A binder for this site on holo-[acyl-carrier-protein] synthase from Microbacteriaceae faces a mixed chemical problem. The target's helices set charged side chains among aromatic and aliphatic ones, while a neighbouring proline-rich loop offers both nonpolar rings and polar backbone. Covering the oily patches risks burying polar groups without partners.

Target sequence: MMPVHGDAIVPLRWSLATIIRTPSAPHAPRGMRCGELVRSLLLVMTIRTGTDLASVEDVVDAVTAHGERYLDRVFTLRERTDTGDDPERLAARFAGKEAVVKLLRPAPDQAIPLRDVAVVLDAGGAPTVELSGAAAALAESIGCGPIAVSLAHERGLAVATAVALSER

Starting binder, 71 residues: SEIVEIMKELLKKIDNSPEYSKKLEKKIQDFMIESDDKEEERNDKLWNFLMYVRSDPDYRERVKEYLKKER

Computed backbone of the complex, before any changes:
């Protein structure tokens, strides 16, 4: 069985191994270089956010009108499995997908399919973000690190907030 | 281009009536869901456009600047 990895949407420049493996001078000074390197990298990073609200009723209406066509067009199989197609949970995924697209800030003429952003549960049941296709390419082009997401829903509304560090 | 002109017209209508934008979003979503797979890239651009103008003033201004340059 081949190990499954590569789901991480972390640009290579963000990996700790890449930072640590920067070639050092033959006579590296004692003690302080790692901390100076980390501070220098943090000074070139910016914080990106995205926030979105979604209506549970809008999801119900779309499923009523279009059935499986809506679900397959908007959500990945993993998102449908994780939510069991529950409208409140689907609305939260929708809000999460849109929050992430807002965080990435595509140009108005870029096509970022919603299915290129998946909000899926990890083994502990926490929401995580997986990027593919055009979304992953955009994230990489801006040096975007891991995207954190938090979801909530209440009273027929779902909200999501996404946060990441990026080089641009 | 044709899609740029569609986007300009939609943005003008959204500016004049925020409640119109929600009904317009639903119509565009219905259109995209029922469209031929061959039109998927156009539909994704329209969906991203709606995200820009629907609920985020910073993105809306970026779209306005983009559209001015496309004249």
């Amino acid at each position: 069985m081949m190990p499954v990895h590569g789901d991480a949407i972390v640009p290579l420049r963000w990996s700790l191994a890449t930072i640590i493996r920067t070639p050092s001078a033959p006579h590296a000074p004692r003690g302080m270089r790692c901390g100076e390197l980390v501070r220098s990298l943090l000074l070139v990073m910016t914080i990106r956010t995205g926030t979105d609200l979604a209506s549970v009723e809008d999801v119900v209406d779309a499923v009523t009108a279009h059935g499986e066509r809506y679900l397959d067009r908007v959500f990945t199989l993993r998102e449908r499995t994780d939510t069991g197609d529950d409208p409140e949970r689907l609305a939260a995924r929708f809000a999460g997908k849109e929050a992430v697209v807002k965080l990435l800030r595509p140009a108005p003429d870029q096509a970022i399919p919603l299915r290129d952003v998946a909000v899926v549960l990890d083994a502990g049941g926490a929401p995580t973000v997986e990027l593919s296709g055009a979304a992953a390419a955009l994230a990489e082009s801006i040096g975007c690190g891991p995207i954190a997401v938090s979801l909530a829903h209440e009273r027929g509304l779902a909200v999501a907030t996404a946060v990441a560090l990026s080089e641009r | 281009s044709e899609i740029v002109e569609i986007m300009k017209e939609l943005l003008k209508k959204i500016d004049n009536s925020p409640e119109y934008s929600k009904k317009l979003e639903k119509k565009i979503q219905d259109f995209m869901i029922e469209s031929d797979d061959k039109e998927e890239e156009r539909n994704d651009k329209l969906w991203n456009f709606l995200m820009y103008v629907r609920s985020d003033p910073d993105y809306r201004e970026r779209v306005k600047e983009y559209l001015k340059k496309e004249r």

Binder helix 2 lies against target His66, Arg69 and Tyr70, helix 3 reaches target residues from Phe94 to Leu114, and helix 4 meets the target loop around Pro108. All structures and all shifts in binding described here are computed, and none has been checked by measurement. Each design modifies the best one so far, called the baseline.

## Design 1

What does p.Gln29Phe/p.Arg71Gln do to the starting binder?

Prediction: The modelled interaction gets stronger, and both substitutions are kept. Binder Gln29 only grazes target Ala62 and Tyr70, whereas Phe29 rests against Tyr70. Binder position 71 makes no lasting contact in either form, so aromatic packing is the likelier cause. Elsewhere, binder Ile33 and Glu40 gain contact with target Arg73, while Met51 leaves target Val101 and Lys102.

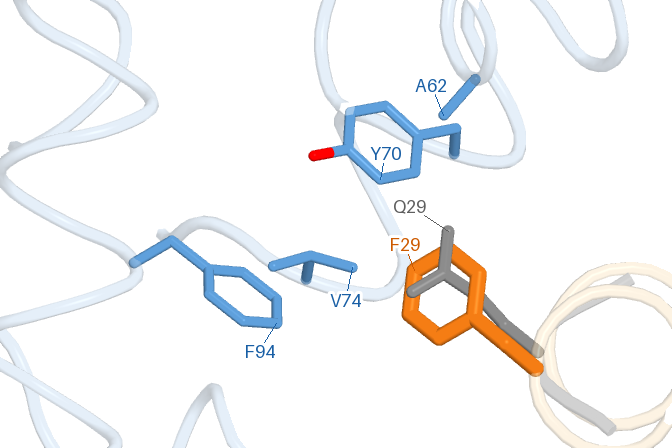
The p.Gln29Phe site, with the old side chain gray, the new one orange, and target Ala62, Tyr70, Val74 and Phe94 blue. These views use one predicted model apiece and draw its polar contacts as dashes; the description keeps to bonds found in a majority of the models.

## Design 2

How does p.Ile33Tyr/p.Lys45Glu/p.Tyr66Phe fare?

Prediction: It is predicted to bind far worse, and the baseline stands. No reliable pose emerges, leaving only the old contacts as clues. Binder Ile33 nestles among target His66, Arg69, Tyr70 and Arg73, where tyrosine may fit poorly. Binder Lys45 lies against target Asp109, which could repel a glutamate.

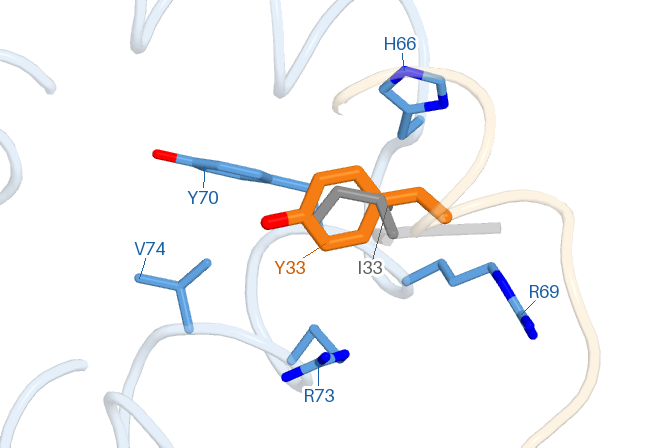
The p.Ile33Tyr site with target His66, Arg69, Tyr70 and Arg73.

## Design 3

What follows from p.Met32Phe/p.Ile33Lys/p.Lys45Tyr?

Prediction: The modelled interaction gets much weaker, so nothing is kept. The binder cannot be placed with confidence. Lysine may bring an unwelcome charge to position 33, near target Arg69 and Arg73, though the new rings also replace side chains that touch target Arg73, Asp109 and Ala111.

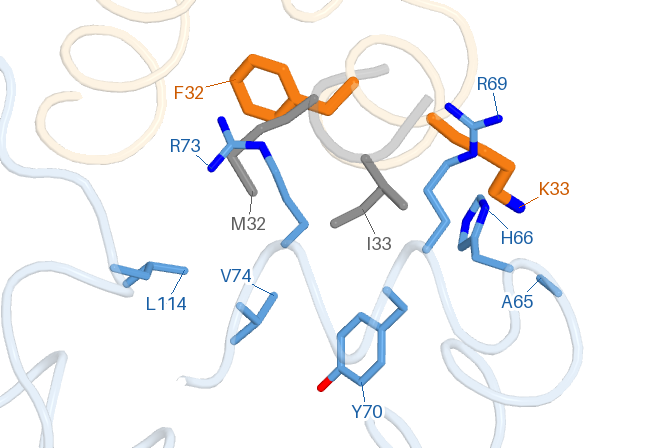
Substitutions p.Met32Phe/p.Ile33Lys laid onto the baseline pose, with target His66, Arg69, Arg73 and Leu114.

## Design 4

What happens to predicted binding with p.Phe29Val/p.Ile33Asp, both in helix 2?

Prediction: The design is expected to bind far worse and is dropped. Both original side chains lean on target Tyr70. The new arrangement is uncertain, but shrinking one and charging the other probably removes nonpolar cover from that ring.

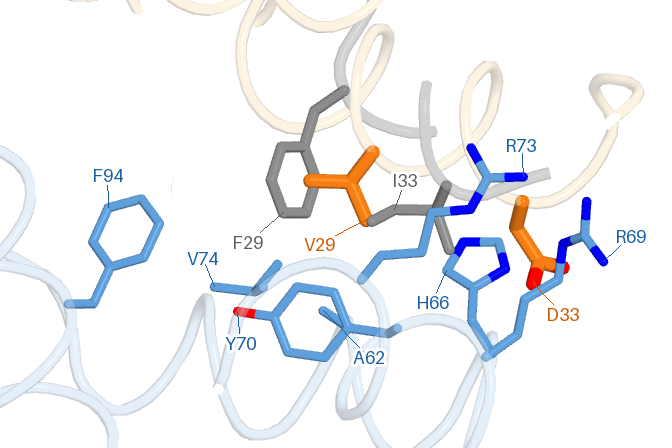
The p.Phe29Val/p.Ile33Asp sites with target His66, Arg69, Tyr70 and Phe94.

## Design 5

How does p.Met51Leu/p.Tyr52Leu/p.Arg62Glu compare with the baseline?

Prediction: The modelled interaction gets much stronger, and all three substitutions carry forward. In helix 3, binder Met51 touches only target Glu98, while Leu51 also reaches Val101 and Lys102. Binder Leu52 gives up tyrosine's hydrogen bond to target Glu98 and settles against Lys102, Arg105 and Pro106.

In helix 4, binder Arg62 holds a positive charge near target Arg105. Glu62 forms a salt bridge there instead, and binder Asp56 takes over another from binder Asp58. Better packing and charge matching may both contribute, but their shares cannot be separated.

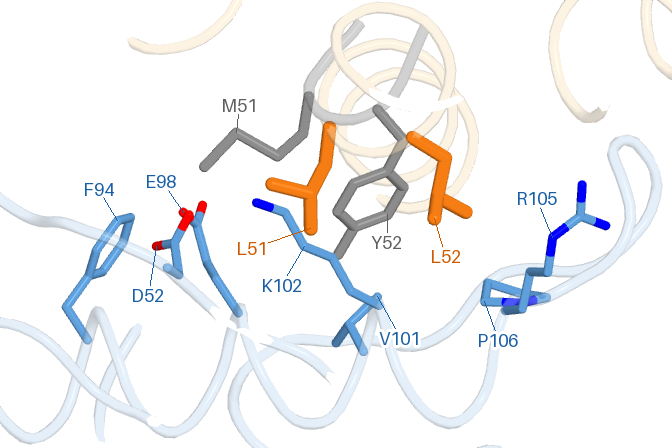
The p.Met51Leu/p.Tyr52Leu sites with target Glu98, Val101, Lys102, Arg105 and Pro106.

## Design 6

What is the effect of p.Lys22Gln/p.Met32Tyr/p.Trp47Tyr?

Prediction: This combination is predicted to bind far worse and is set aside. In the baseline, binder Trp47 hydrogen-bonds to target Glu98 and touches Leu114, binder Met32 meets target Arg73, and binder Lys22 has no stable partner. With no dependable pose for the variant, the contacts do not identify the cause.

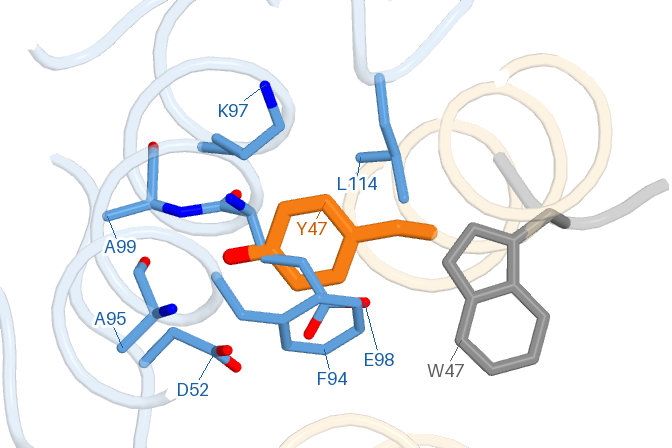
Substitution p.Trp47Tyr laid onto the baseline pose, with target Phe94, Glu98 and Leu114.

## Design 7

Does p.Ser35Ala/p.Asp44Thr/p.Trp47Tyr shift the balance?

Prediction: The modelled interaction is essentially unchanged, and the baseline stays. Binder Thr44 trades aspartate's salt bridge with target Arg73 for broader packing along Ala111, Ile112 and Pro113. Binder Tyr47 keeps the hydrogen bond to target Glu98, and Ala35 makes backbone hydrogen bonds with target Arg69 and Arg73. Gains and losses may cancel, one possible cost being that binder Glu25 now sits near the like charge of target Glu98.

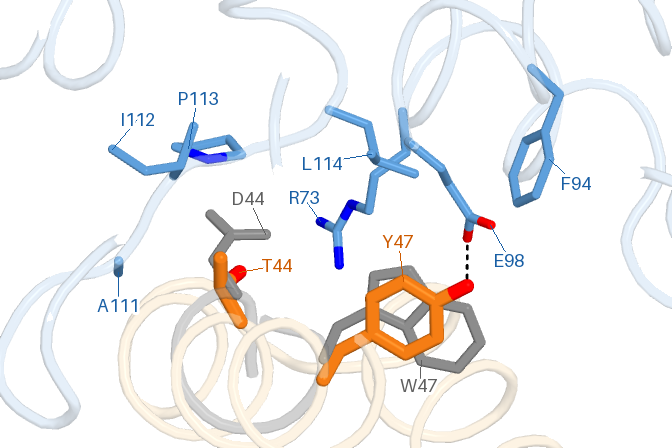
The p.Asp44Thr/p.Trp47Tyr sites with target Arg73, Glu98, Ala111, Ile112 and Pro113.

## Design 8

What should be expected of p.Glu34Leu/p.Leu52Tyr?

Prediction: A much weaker modelled interaction rules it out. Binder Leu34 still touches target His66 but loses glutamate's hydrogen bond to it and the salt bridge with target Arg69. Binder Tyr52 gains hydrogen bonds to the target backbone yet stops packing against target Arg105. Either loss could matter.

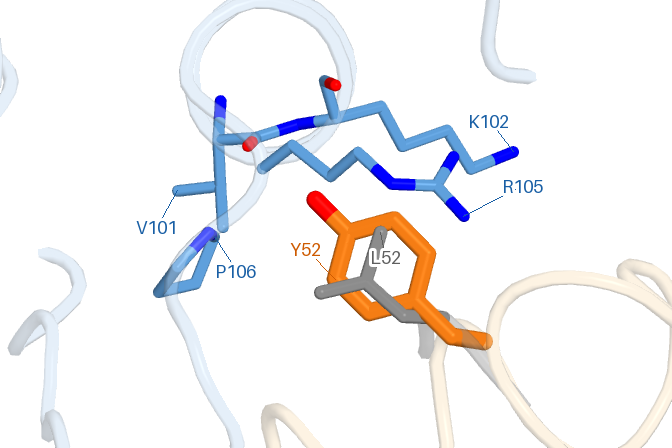
The p.Leu52Tyr site with target Val101, Lys102, Arg105 and Pro106.

## Design 9

How do two glutamines, p.Asn43Gln/p.Tyr59Gln, perform?

Prediction: The design is predicted to bind worse and is not kept. Binder Tyr59 lies against target Arg105 and Pro108 and hydrogen-bonds to the Pro106 backbone, whereas Gln59 hardly reaches Arg105. The salt bridge from binder Asp56 also disappears. Binder position 43 is marginal either way, so losing the tyrosine is the more plausible cause.

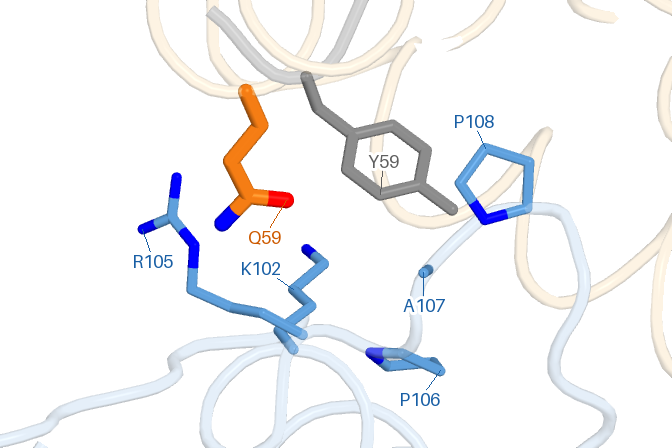
The p.Tyr59Gln site with target Arg105, Pro106 and Pro108.

## Design 10

Where does p.Glu41Asp/p.Asn48Leu/p.Tyr66Val lead?

Prediction: The modelled interaction gets far weaker, leaving the baseline in place. No trustworthy pose is found. Binder Asn48 hydrogen-bonds to the backbone of target Ile112, which a leucine side chain cannot do. Valine may also be too short to replace binder Tyr66 against target Pro108 and Asp109.

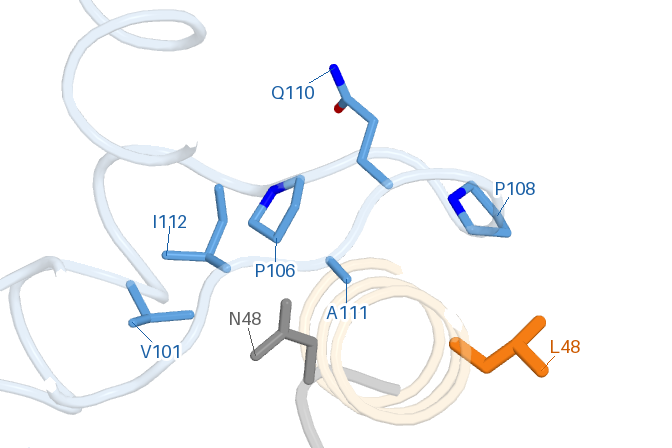
Substitution p.Asn48Leu laid onto the baseline pose, with target Pro106, Ala111 and Ile112.

## Design 11

What comes of p.Ile33Met/p.Leu51Arg/p.Ser55Thr?

Prediction: It is predicted to bind much worse and is discarded. Binder Met33 keeps most of isoleucine's neighbours, Arg51 gains a salt bridge with target Glu98, and Thr55 hydrogen-bonds to target Lys102. However, position 51 no longer covers target Val101 and Lys102, and binder Trp47 loses its bond to Glu98. The new polar contacts apparently fail to repay what they displace.

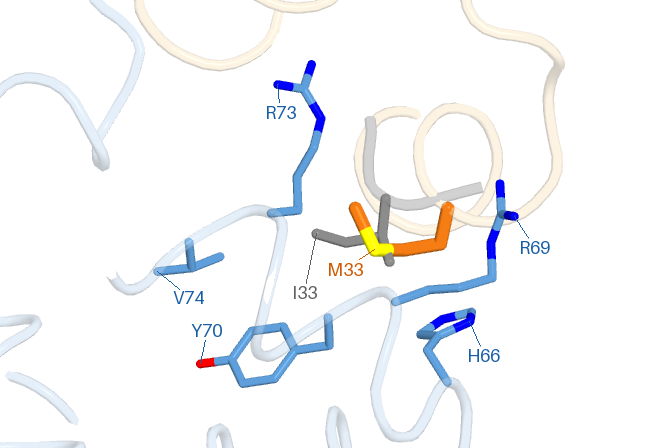
The p.Ile33Met site with target His66, Arg69, Tyr70 and Arg73.

## Design 12

How does the interface respond to p.Lys45Glu/p.Leu52Trp/p.Val63Gly?

Prediction: The modelled interaction weakens sharply, and the baseline holds. Binder Trp52 meets target Pro108 instead of leucine's partners Lys102, Arg105 and Pro106. Binder Gly63 nearly loses Pro108, and Glu45 puts an acid beside target Asp109. Binder Asp56 and Tyr59 lose contacts too, suggesting a disturbed fit along the target loop.

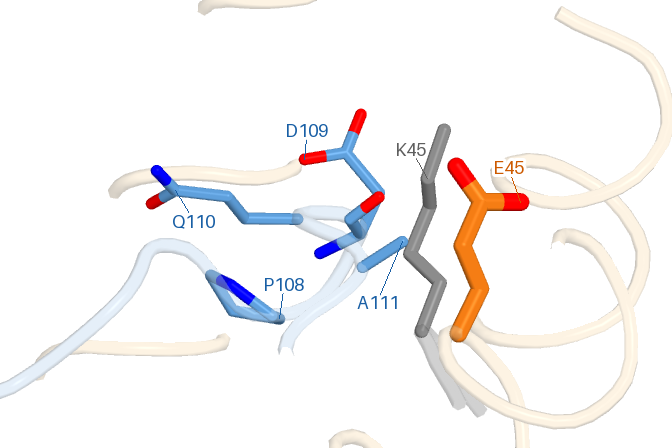
The p.Lys45Glu site with target Pro108, Asp109, Gln110 and Ala111.

## Design 13

What does p.Glu25Lys/p.Asp44Thr/p.Trp47Tyr yield?

Prediction: It is predicted to bind better and becomes the baseline. Binder Glu25 has no steady partner, but Lys25 forms a salt bridge with target Glu98. Binder Thr44 again exchanges target Arg73 for more loop contact, and Tyr47 retains target Glu98 and Leu114. Design 7 shares these two substitutions without a gain, which points to Lys25, although the designs also differ at position 35.

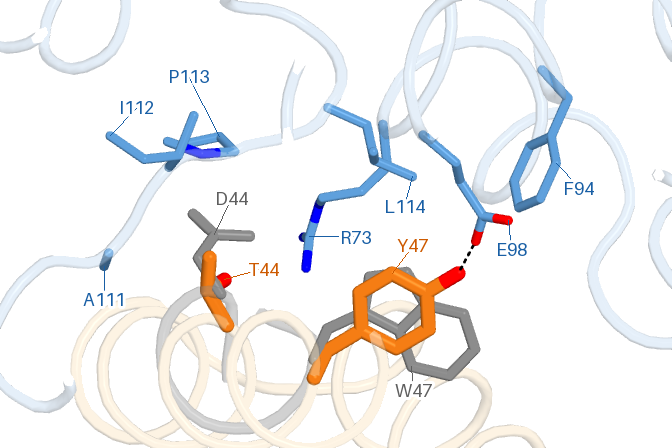
The p.Asp44Thr/p.Trp47Tyr sites with target Glu98, Ala111, Ile112, Pro113 and Leu114.

## Design 14

What is the result of p.Asp30Thr/p.Leu52Ala/p.Tyr59His?

Prediction: Modelled binding is far worse, so none is retained. The variant has no well-defined pose. Its substitutions put at risk the hydrogen bonds from binder Asp30 to target His66 and from binder Tyr59 to target Pro106, and alanine probably leaves a gap where leucine sat.

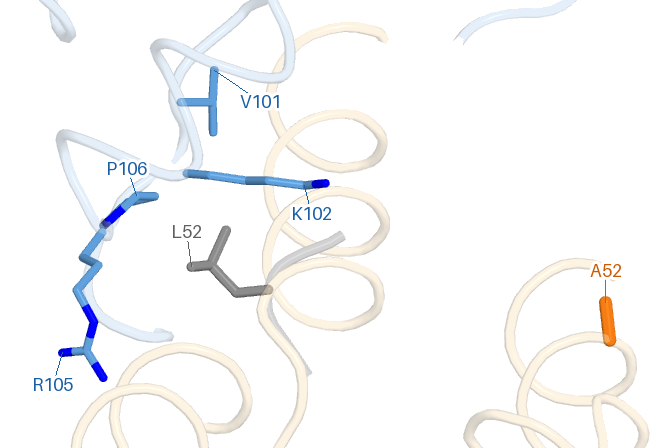
Substitution p.Leu52Ala laid onto the baseline pose, with target Lys102, Arg105 and Pro106.

## Design 15

Which way does p.Glu40Asp/p.Tyr47Gln/p.Glu62His move the interaction?

Prediction: The modelled interaction gets weaker, and the baseline remains. Binder Asp40 preserves the salt bridge to target Arg73, joined by binder Asp37, but lacks glutamate's packing. Binder Gln47 loses target Glu98 and Leu114, and His62 loses target Arg105. Those losses seem to outweigh the extra bridge.

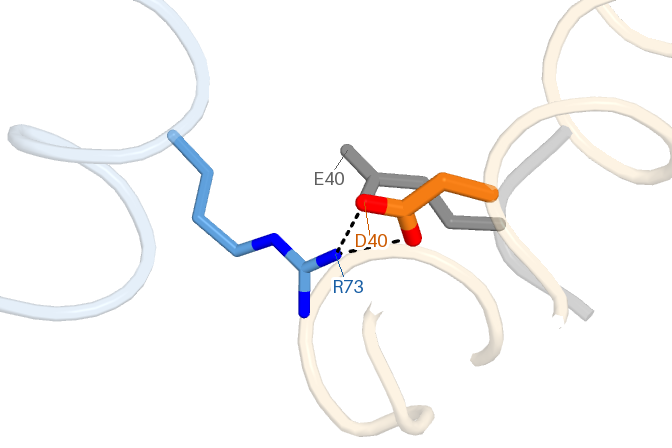
The p.Glu40Asp site with target Arg73.

## Design 16

How does p.Glu41Ala/p.Leu51Tyr/p.Asp56Glu turn out?

Prediction: The design is predicted to bind far worse and is rejected. Its placement is unresolved. Tyrosine may be too bulky for the spot binder Leu51 occupies against target Glu98, Val101 and Lys102, and lengthening binder Asp56 could misalign its bridge to target Arg105.

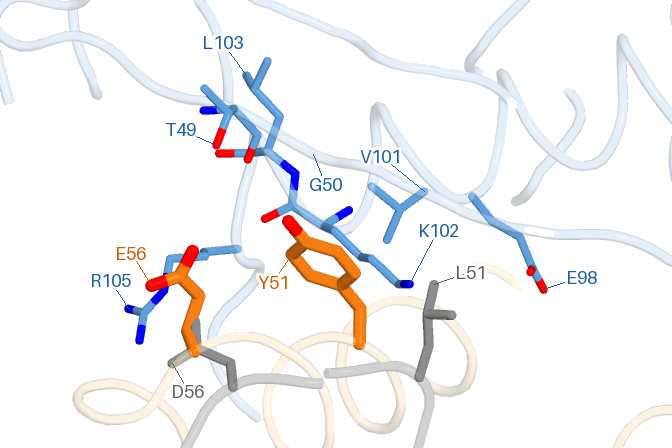
Substitutions p.Leu51Tyr/p.Asp56Glu laid onto the baseline pose, with target Glu98, Val101, Lys102 and Arg105.

## Design 17

What changes with p.Asp15Glu/p.Tyr20Glu/p.Met32Tyr?

Prediction: The modelled interaction gets stronger, and all three are kept. Binder Tyr32 preserves methionine's backbone hydrogen bond with target Arg73, adds packing against Arg73 and Leu114, and hydrogen-bonds to the Leu114 backbone. Binder positions 15 and 20 have no persistent target contact, making Tyr32 the probable contributor. Tyr32 and Tyr47 also occur together in Design 6, so that result may reflect p.Lys22Gln or the different surrounding sequence.

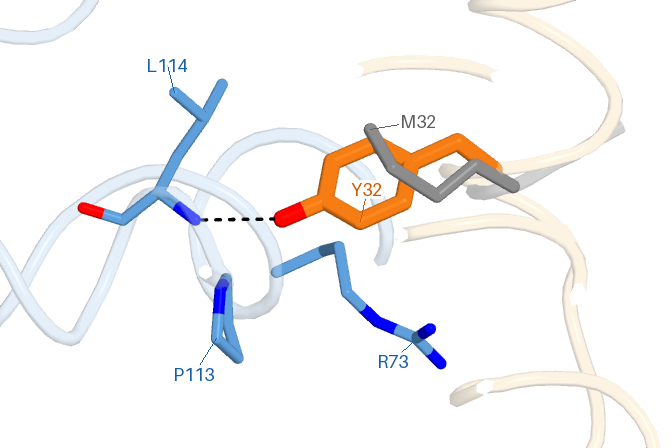
The p.Met32Tyr site with target Arg73, Pro113 and Leu114.

## What the target wants

Design 17 is the best overall, with a confidently modelled interface, and is predicted to bind far better than the start. It accumulates the substitutions of Designs 1, 5, 13 and 17.

Final binder: SEIVEIMKELLKKIENSPEESKKLKKKIFDFYIESDDKEEERNTKLYNFLLLVRSDPDYREEVKEYLKKEQ

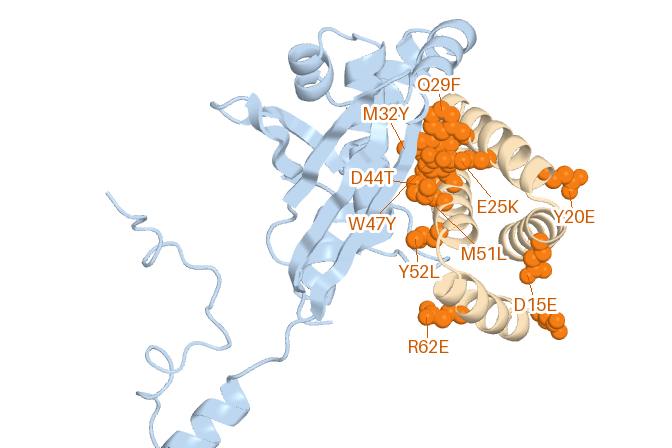
The whole final complex, with the target pale blue, the binder pale orange and side chains that differ from the start as orange spheres.

On binder helix 2, the predictions favor phenylalanine at 29 against target Tyr70, Val74 and Phe94, tyrosine at 32 spanning target Arg73 and Leu114, and isoleucine at 33. Acids at binder positions 30, 34 and 40 engage target His66, Arg69 and Arg73, while lysine at 25 complements target Glu98.

On helix 3, they favor a hydrogen-bonding aromatic at 47, asparagine at 48 for the target Ile112 backbone, and leucines at 51 and 52 against the stretch from target Glu98 to Pro106. Beyond it, binder Asp56 and Glu62 pair with target Arg105, binder Tyr59 bonds to the loop backbone, and binder Val63 and Tyr66 cover target Pro108.

The predictions disfavor designs that replace binder Ile33, put much larger or smaller side chains at 52, add bulk or charge at 51, or strip the rings from 47 and 59. They also suggest keeping like charges away from target Glu98 and Arg105. Because every design combines substitutions, these preferences for single positions remain inferences.